Scientist: The target is an anti-sigma factor antagonist from Actinomycetota, possibly just one domain of it: MDVDISYPGEDAAVVSVRGALDIDTASEVRAAFDTLSDRAVIRIVADLTGLEFCDSIGLSTLIVAHRRCTDAGGWVRIAGPAPFLVRLLSVVGVAEAVSMYKTVDGAVRGDADQLVPPYKDDLAA

The starting minibinder is: SSKKAVAKFLILQRKAFTSIIKNGPKDPKSRALMRQVFSFFRKNKDNPKIRELFFERVFLLLESGLLDADLLEEVFDVLEN

Co-folded model of the target and the binder:
């Protein structure tokens, strides 16, 4: 698991996570979000392009970041989720609260044509 | 049927969770939806799948810092009754 922070401009930060996000690795991702919170960064793109696995502990790190940024008037956006992650986030109910984008650049800009819609299962019908 | 009850519970829990993520656990909509979750659970707590789904969400709320004292008291109440 590898976690990086970058600053593309626009008073936003990008947290890039590669590999597995689970109980064994969540502390590094949480630390990245804490660093940004300490710097008063309230607009964060979670770049999940390289994410291969996510469990409930991993999911909680994204939810905590989202609530923290939202409470401060900012946002969290997800970029580059693989199909399995789109399904997971949709089934749990996160995808309706946390917008997903095809690319990091699309998420930074908030481009509507880059939005990834939630996965619709039979239960949503 | 048991399958119909499970499907209804999944939808209800998803709605409640989305509201908590969007609005916070203290928001009136979130509280109203969670009351419906607890009511549904009480009526169906002998169903193993419903029990499994319920505790999975409780743990996710806990892990996410979204299980406040009021919600936690309701969890203990449904376990006792």
């Amino acid at each position: 698991m590898d976690v990086d922070i970058s600053y593309p401009g626009e008073d936003a930060a990008v947290v890039s996570v590669r590999g597995a996000l689970d109980i064994d690795t969540a502390s590094e991702v949480r630390a990245a979000f804490d660093t940004l919170s300490d710097r008063a960064v309230i607009r964060i793109v979670a770049d999940l392009t390289g994410l291969e696995f996510c469990d409930s502990i991993g999911l909680s790190t994204l939810i905590v970041a989202h609530r923290r940024c939202t409470d401060a008037g900012g946002w969290v956006r997800i970029a580059g989720p693989a199909p399995f992650l789109v399904r997971l986030l949709s089934v749990v109910g996160v995808a309706e609260a946390v917008s997903m984008y095809k690319t990091v650049d699309g998420a930074v800009r908030g481009d509507a044509d880059q939005l990834v819609p939630p996965y619709k299962d039979d239960l949503a019908a | 049927s048991s399958k119909k009850a499970v499907a209804k519970f999944l939808i209800l829990q998803r709605k409640a969770f989305t509201s908590i993520i969007k609005n916070g656990p203290k928001d009136p909509k979130s509280r109203a939806l969670m009351r419906q979750v607890f009511s549904f659970f009480r009526k169906n707590k002998d169903n193993p799948k419903i029990r499994e789904l319920f505790f999975e969400r409780v743990f996710l709320l806990l892990e996410s810092g979204l299980l406040d004292a009021d919600l936690l008291e309701e969890v203990f109440d449904v376990l006792e009754n």

Colleague: All the structures and binding outcomes here come from computation, not measurement.

Scientist: The binder's Arg57, in helix 3, lies against the target's Val92 and hydrogen-bonds to its backbone. Does Arg57Phe enhance binding?

Colleague: No, it reduces predicted binding. Phe57 makes no lasting contact, and the binder's Lys22 loses its backbone hydrogen bond to the target's Arg67. The ring cannot donate a hydrogen bond, which probably matters here.

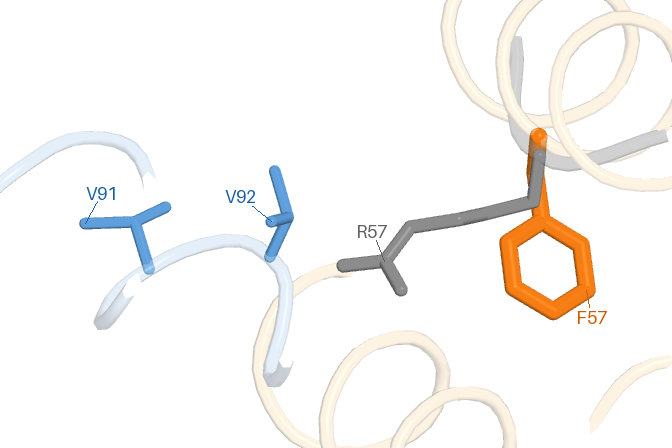
Arg57Phe near the target's Val91 and Val92, with the old side chain gray, the new one orange and target residues blue. Each close-up shows one of several predicted models, with close polar atoms joined by dashes; the discussion ignores those that don't recur across predictions.

Scientist: Phe17, in the binder's helix 1, rests on the target's Ile63 and Val92. Does the Phe17Trp mutant bind more tightly than the starting design?

Colleague: No, predicted binding is much weaker, and no reliable bound structure emerges. Tryptophan may be too bulky for this hydrophobic patch.

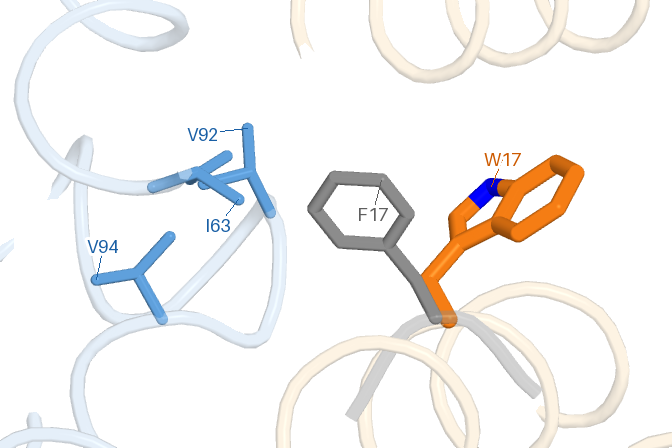
Phe17Trp with the target's Ile63, Val92 and Val94.

Scientist: Leu60, in helix 3, sits against the target's Ser56. Weaker or stronger: the binder with Leu60Pro?

Colleague: Far weaker in the prediction, with its placement uncertain. Proline removes leucine's greasy side chain and probably distorts the helix too.

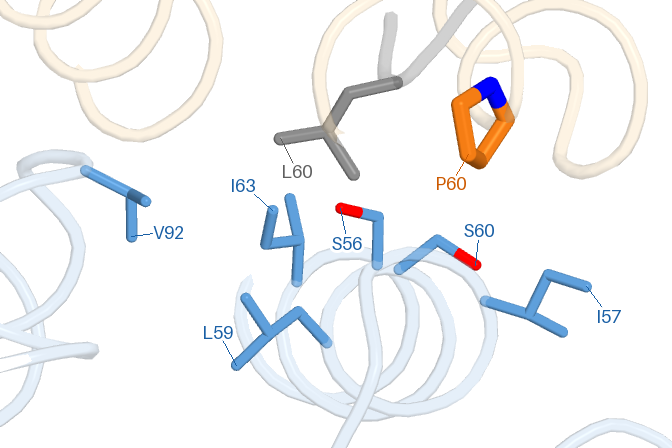
Leu60Pro with target residues including Ser56, Leu59, Ser60 and Ile63.

Scientist: Back to the binder's Phe17, against the target's Ile63 and Val92. Does binding go down after Phe17Asp?

Colleague: Yes, it is predicted to drop sharply, and the complex cannot be modelled with confidence. Burying a charge among hydrophobic side chains is likely to be costly.

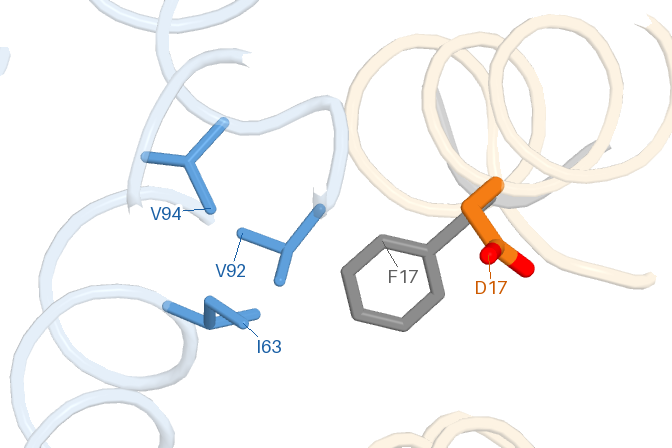
Phe17Asp with the target's Ile63, Val92 and Val94.

Scientist: Gly65, in a binder loop, has no consistent contact with the target. Is binding preserved with Gly65Glu?

Colleague: Preserved and improved, by the prediction, so this becomes the current lead. Glu65 leans on the target's Val64. Its side-chain carbons may cover the valine while the charged tip stays in water.

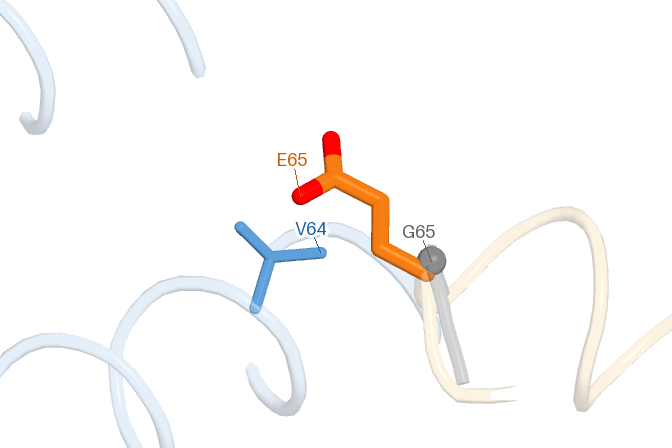
Gly65Glu with the target's Val64.

Scientist: Arg14, in helix 1, touches the target's Val91 and Gly93, hydrogen-bonds to the Val91 backbone and forms a salt bridge with Asp121. Does binding rise after Arg14Ser?

Colleague: No, computed binding stays about flat, and the current lead stands. Ser14 hydrogen-bonds to the backbones of Val91 and Gly93. The binder's Phe59 and Leu60 gain contacts, while its Leu10, Lys22 and Glu63 lose some. The salt bridge seems dispensable when backbone hydrogen bonding remains.

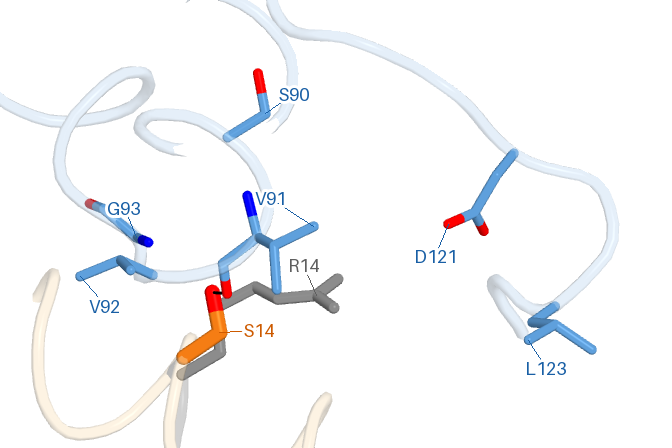
Arg14Ser with target residues including Val91, Gly93 and Asp121.

Scientist: Take the binder's Leu60 again, next to the target's Ser56. Does Leu60Gln enhance binding?

Colleague: No, it greatly reduces modelled binding. Gln60 hydrogen-bonds to the Ser56 backbone, but the binder's Phe17 comes away from the target's Val92, and its Lys22 from Ala97. Together with the proline result, this suggests the site needs a hydrophobic side chain on a regular helix.

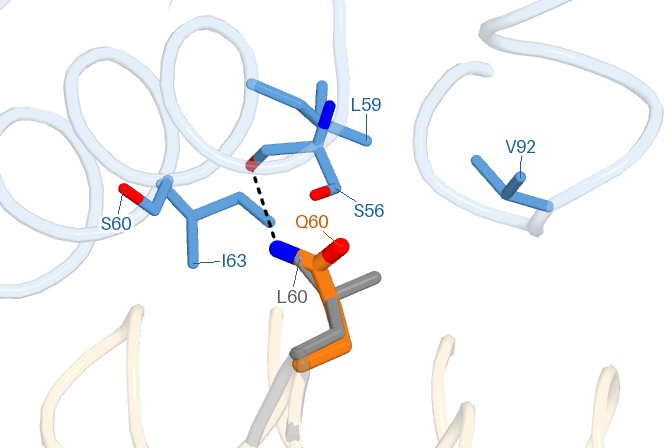
Leu60Gln with target residues including Ser56, Leu59 and Ile63.

Scientist: Thr18, in helix 1, hydrogen-bonds to the backbone of the target's Gly93. Does the Thr18Asn mutant bind more tightly than the current lead?

Colleague: No, binding is expected to be much weaker, although Asn18 keeps that bond. The binder's Leu60 gains contacts, but its Arg14 leaves Gly93 and its Lys22 loses the bond to the target's Arg67. These shifts don't clearly explain so large a drop; threonine's compact shape may matter.

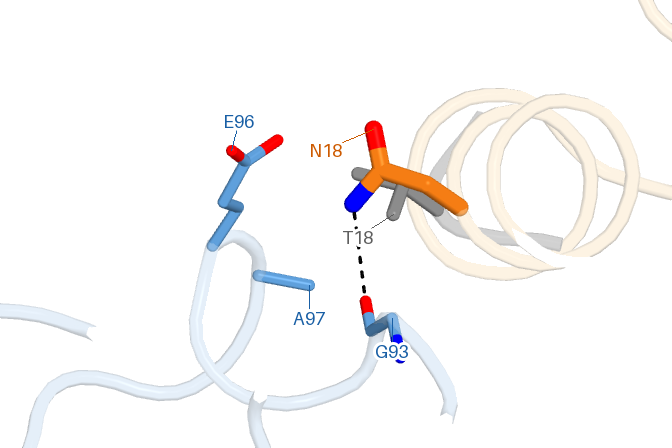
Thr18Asn with the target's Gly93, Glu96 and Ala97.

Scientist: The binder's Arg14 still meets the target's Val91, Gly93 and Asp121. Weaker or stronger with Arg14Leu?

Colleague: Much weaker, as computed. Leu14 lies against the target's Val92 with no hydrogen bond, and the binder's Thr18 and Glu63 lose their bonds to Gly93 and Ser56. Since serine is tolerated, the likely need is a hydrogen-bond donor for the target's backbone.

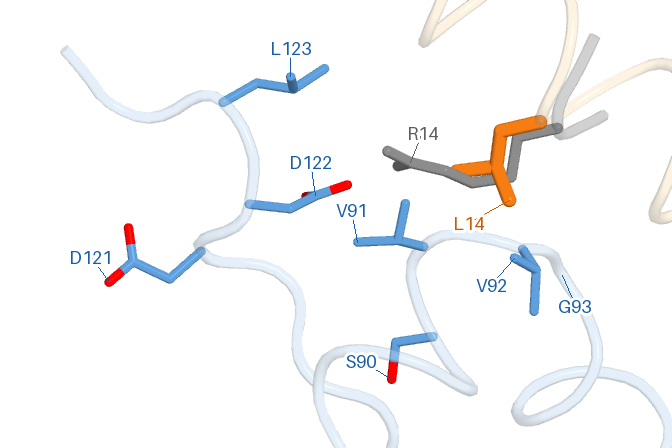
Arg14Leu with target residues including Val91, Val92, Gly93 and Asp121.

Scientist: Gly24, in a binder loop, only grazes the target's Arg67. Does binding go down after Gly24Tyr?

Colleague: Yes, steeply in the prediction, which gives no trustworthy binding arrangement. The loop may need glycine's backbone freedom, or lack room for a ring.

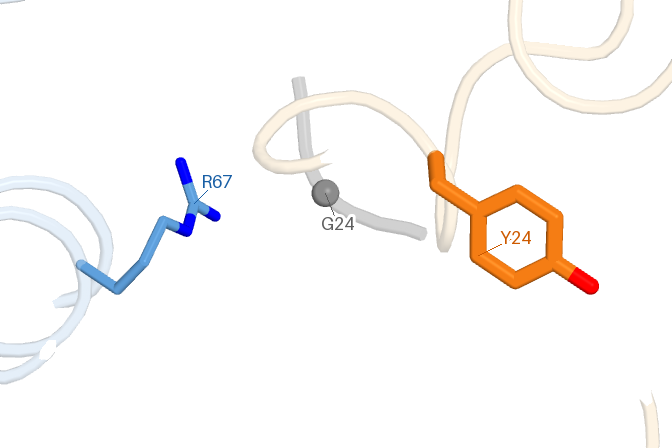
Gly24Tyr laid onto the earlier design's pose, with the target's Arg67.

Scientist: Ala7, in helix 1, just brushes the target's Leu123. Is binding preserved with Ala7Ser?

Colleague: Yes, predicted binding is essentially preserved, and the replacement is not carried forward. Ser7 has no persistent contact, so this edge position probably contributes little.

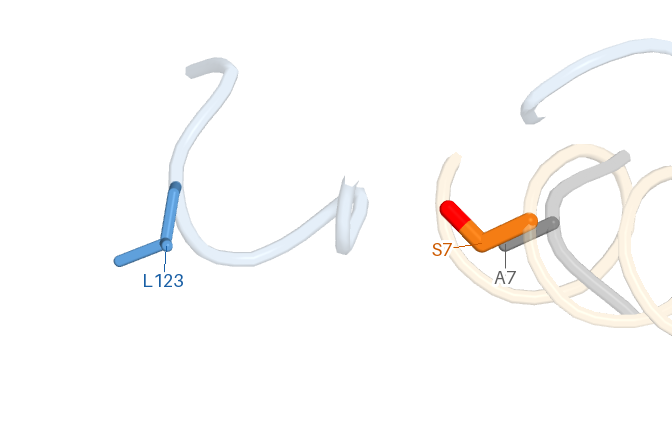
Ala7Ser with the target's Leu123.

Scientist: Ser64, in helix 3, nestles against the target's Ile63. Does binding rise after Ser64Ile?

Colleague: No, it is predicted to fall a long way, and the docking becomes uncertain. A larger, branched side chain may not fit so close to the target's helix.

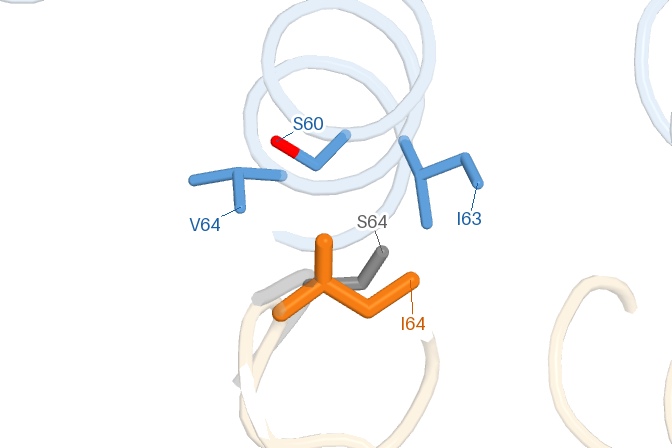
Ser64Ile laid onto the earlier design's pose, with the target's Ser60, Ile63 and Val64.

Scientist: Return to the binder's Thr18 and its hydrogen bond to the target's Gly93. Does Thr18Met enhance binding?

Colleague: No, it severely reduces computed binding and leaves no dependable model of the complex. Methionine's side chain cannot donate that bond. As asparagine also fares badly, the site seems to want both threonine's hydroxyl and its small size.

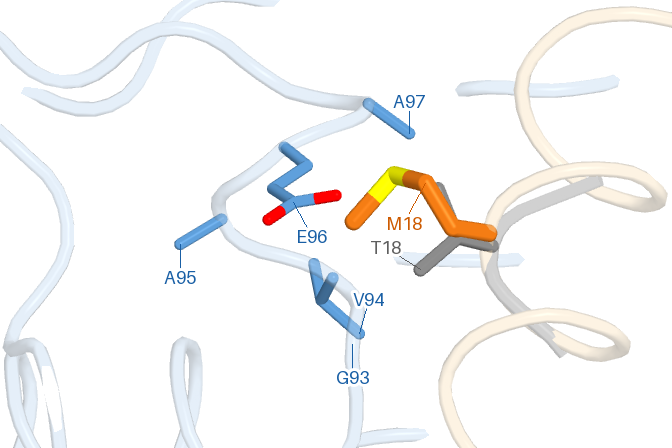
Thr18Met laid onto the earlier design's pose, with target residues including Gly93, Glu96 and Ala97.

Scientist: Glu63, in helix 3, hydrogen-bonds to the target's Ser56 and contacts Ile57. Does the Glu63Asn mutant bind more tightly than the current lead?

Colleague: No, modelled binding is far weaker. Asn63 hardly reaches either residue. The binder's Ile21 and Lys22 also lose their backbone bonds to the target's Arg67, and its Arg14 slips off Gly93. Glutamate's reach, or its charge, may help seat the whole binder.

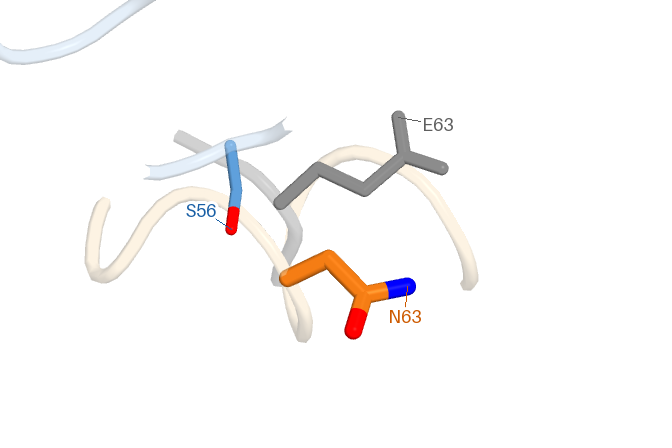
Glu63Asn with the target's Ser56, the old binder laid onto the new pose.

Scientist: Consider the binder's Phe17 again, on the target's Ile63 and Val92. Weaker or stronger with Phe17Met?

Colleague: Stronger in the prediction, so it joins Gly65Glu in the current lead. Met17 keeps only the Val92 contact, while the binder's Leu60 now reaches the target's Leu59, Ser60 and Ile63. The binder's Arg14 leaves Gly93, and its Arg57 loses the bond to Val92. Unlike tryptophan or aspartate, methionine is both slim and hydrophobic, which may let helix 3 settle closer.

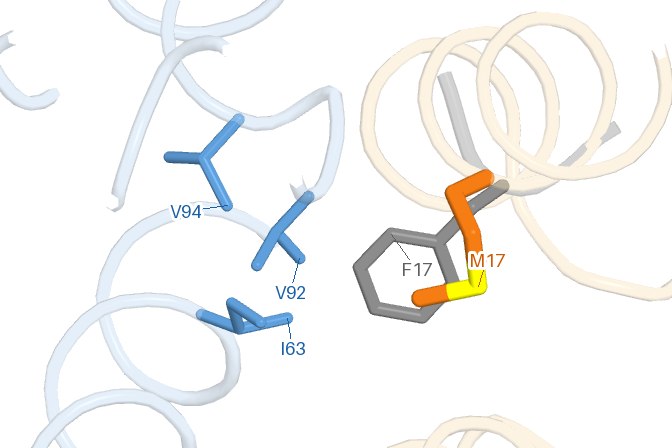
Phe17Met with the target's Ile63, Val92 and Val94.

Scientist: Leu66, in a binder loop, lies along the target's Arg67. Does binding go down after Leu66Phe?

Colleague: Yes, a large fall is predicted, with no convincing bound position. The rigid ring may not fit the space that leucine fills.

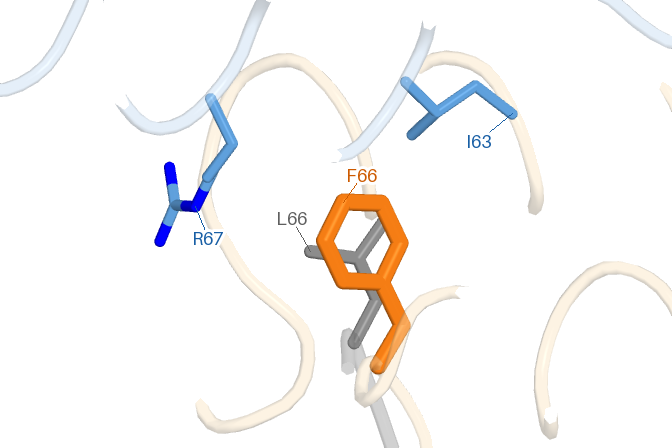
Leu66Phe with the target's Ile63 and Arg67.

Scientist: The binder's Ser64 now touches the target's Ser60 as well as Ile63. Is binding preserved with Ser64Glu?

Colleague: No, it is expected to be heavily reduced, and the modelled placement is unreliable. Hydrophobic isoleucine and charged glutamate both fare poorly here, which points to a size limit.

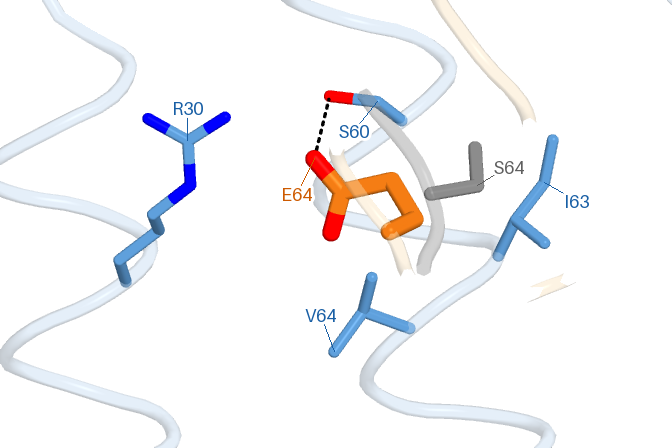
Ser64Glu with the target's Arg30, Ser60, Ile63 and Val64.

Scientist: Ile20, in helix 1, makes only glancing contact with the target's Arg67. Does binding rise after Ile20Leu?

Colleague: Yes, predicted binding rises, and the current lead takes on this replacement. Leu20 still only skims Arg67, so the benefit is probably indirect, perhaps through better packing within the binder. The binder's Arg57 regains its bond to the target's Val92, Met17 reaches Gly93, and Leu66 meets the target's Ile63 as Leu60 leaves it.

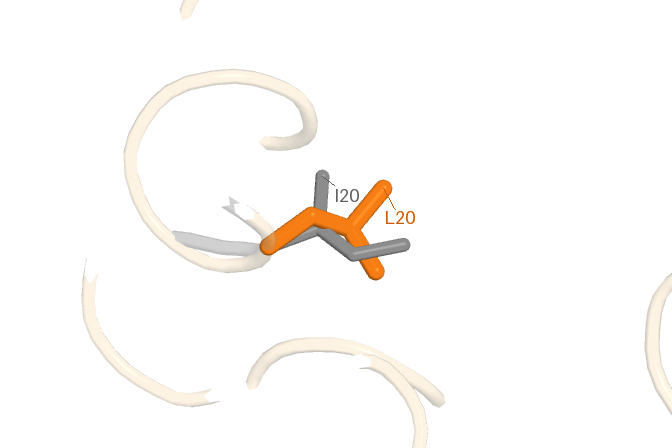
Ile20Leu, with no target residue close enough to be drawn.

Scientist: The binder's Glu65 rests on the target's Val64 from its loop. Does the reversal, Glu65Gly, enhance binding?

Colleague: No, it reduces computed binding, so glutamate stays. Gly65 has no stable contact. The binder's Leu60 regains the target's Ile63, but its Arg57 loses the bond to Val92 and its Ser64 leaves Ser60. Glutamate appears to help in this background too.

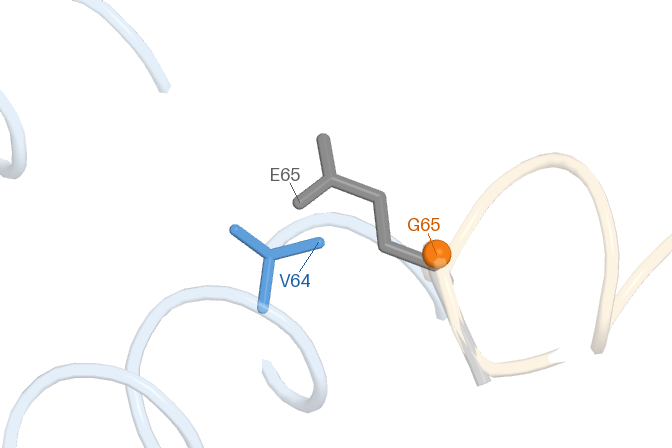
Glu65Gly with the target's Val64.

Scientist: Which design is best overall?

Colleague: The one carrying Gly65Glu, Phe17Met and Ile20Leu. It is predicted to bind far better than the start, with a confidently modelled interface.

Its sequence is: SSKKAVAKFLILQRKAMTSLIKNGPKDPKSRALMRQVFSFFRKNKDNPKIRELFFERVFLLLESELLDADLLEEVFDVLEN

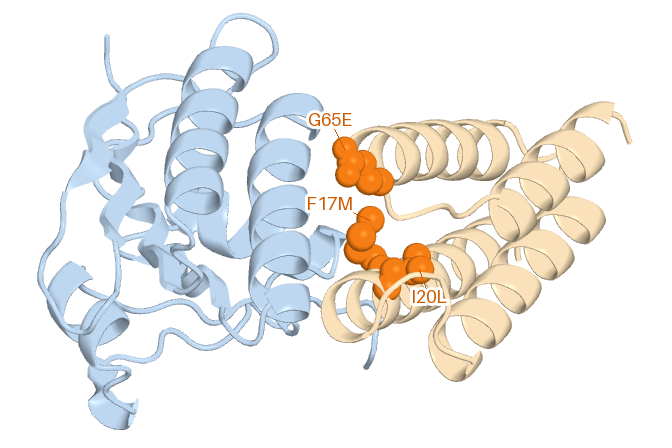
The whole final complex, with the target pale blue, the binder pale orange and side chains that differ from the start as orange spheres.

Scientist: So what does this target want from a binder?

Colleague: The predictions favor well-fitted hydrophobic side chains over the target's Ile63, Val92 and their neighbors, bordered by hydrogen bonds to its backbone. On the binder's helix 1, that means flexible methionine at 17, a donor such as arginine or serine at 14, threonine at 18 and leucine at 20. The binder's Leu10 and Ile11 cover the target's Leu123, and its Ile21 and Lys22 hold Arg67 through their backbones, though those four positions are untested.

Along the binder's helix 3 and the following loop, the predictions favor arginine at 57, leucine at 60, glutamate at 63, a small residue such as serine at 64, glutamate at 65 and leucine at 66. They weigh against extra bulk at binder positions 17, 18, 24, 64 and 66, aspartate at 17, glutamine or proline at 60, shorter asparagine at 63, and purely hydrophobic side chains at 14 and 57.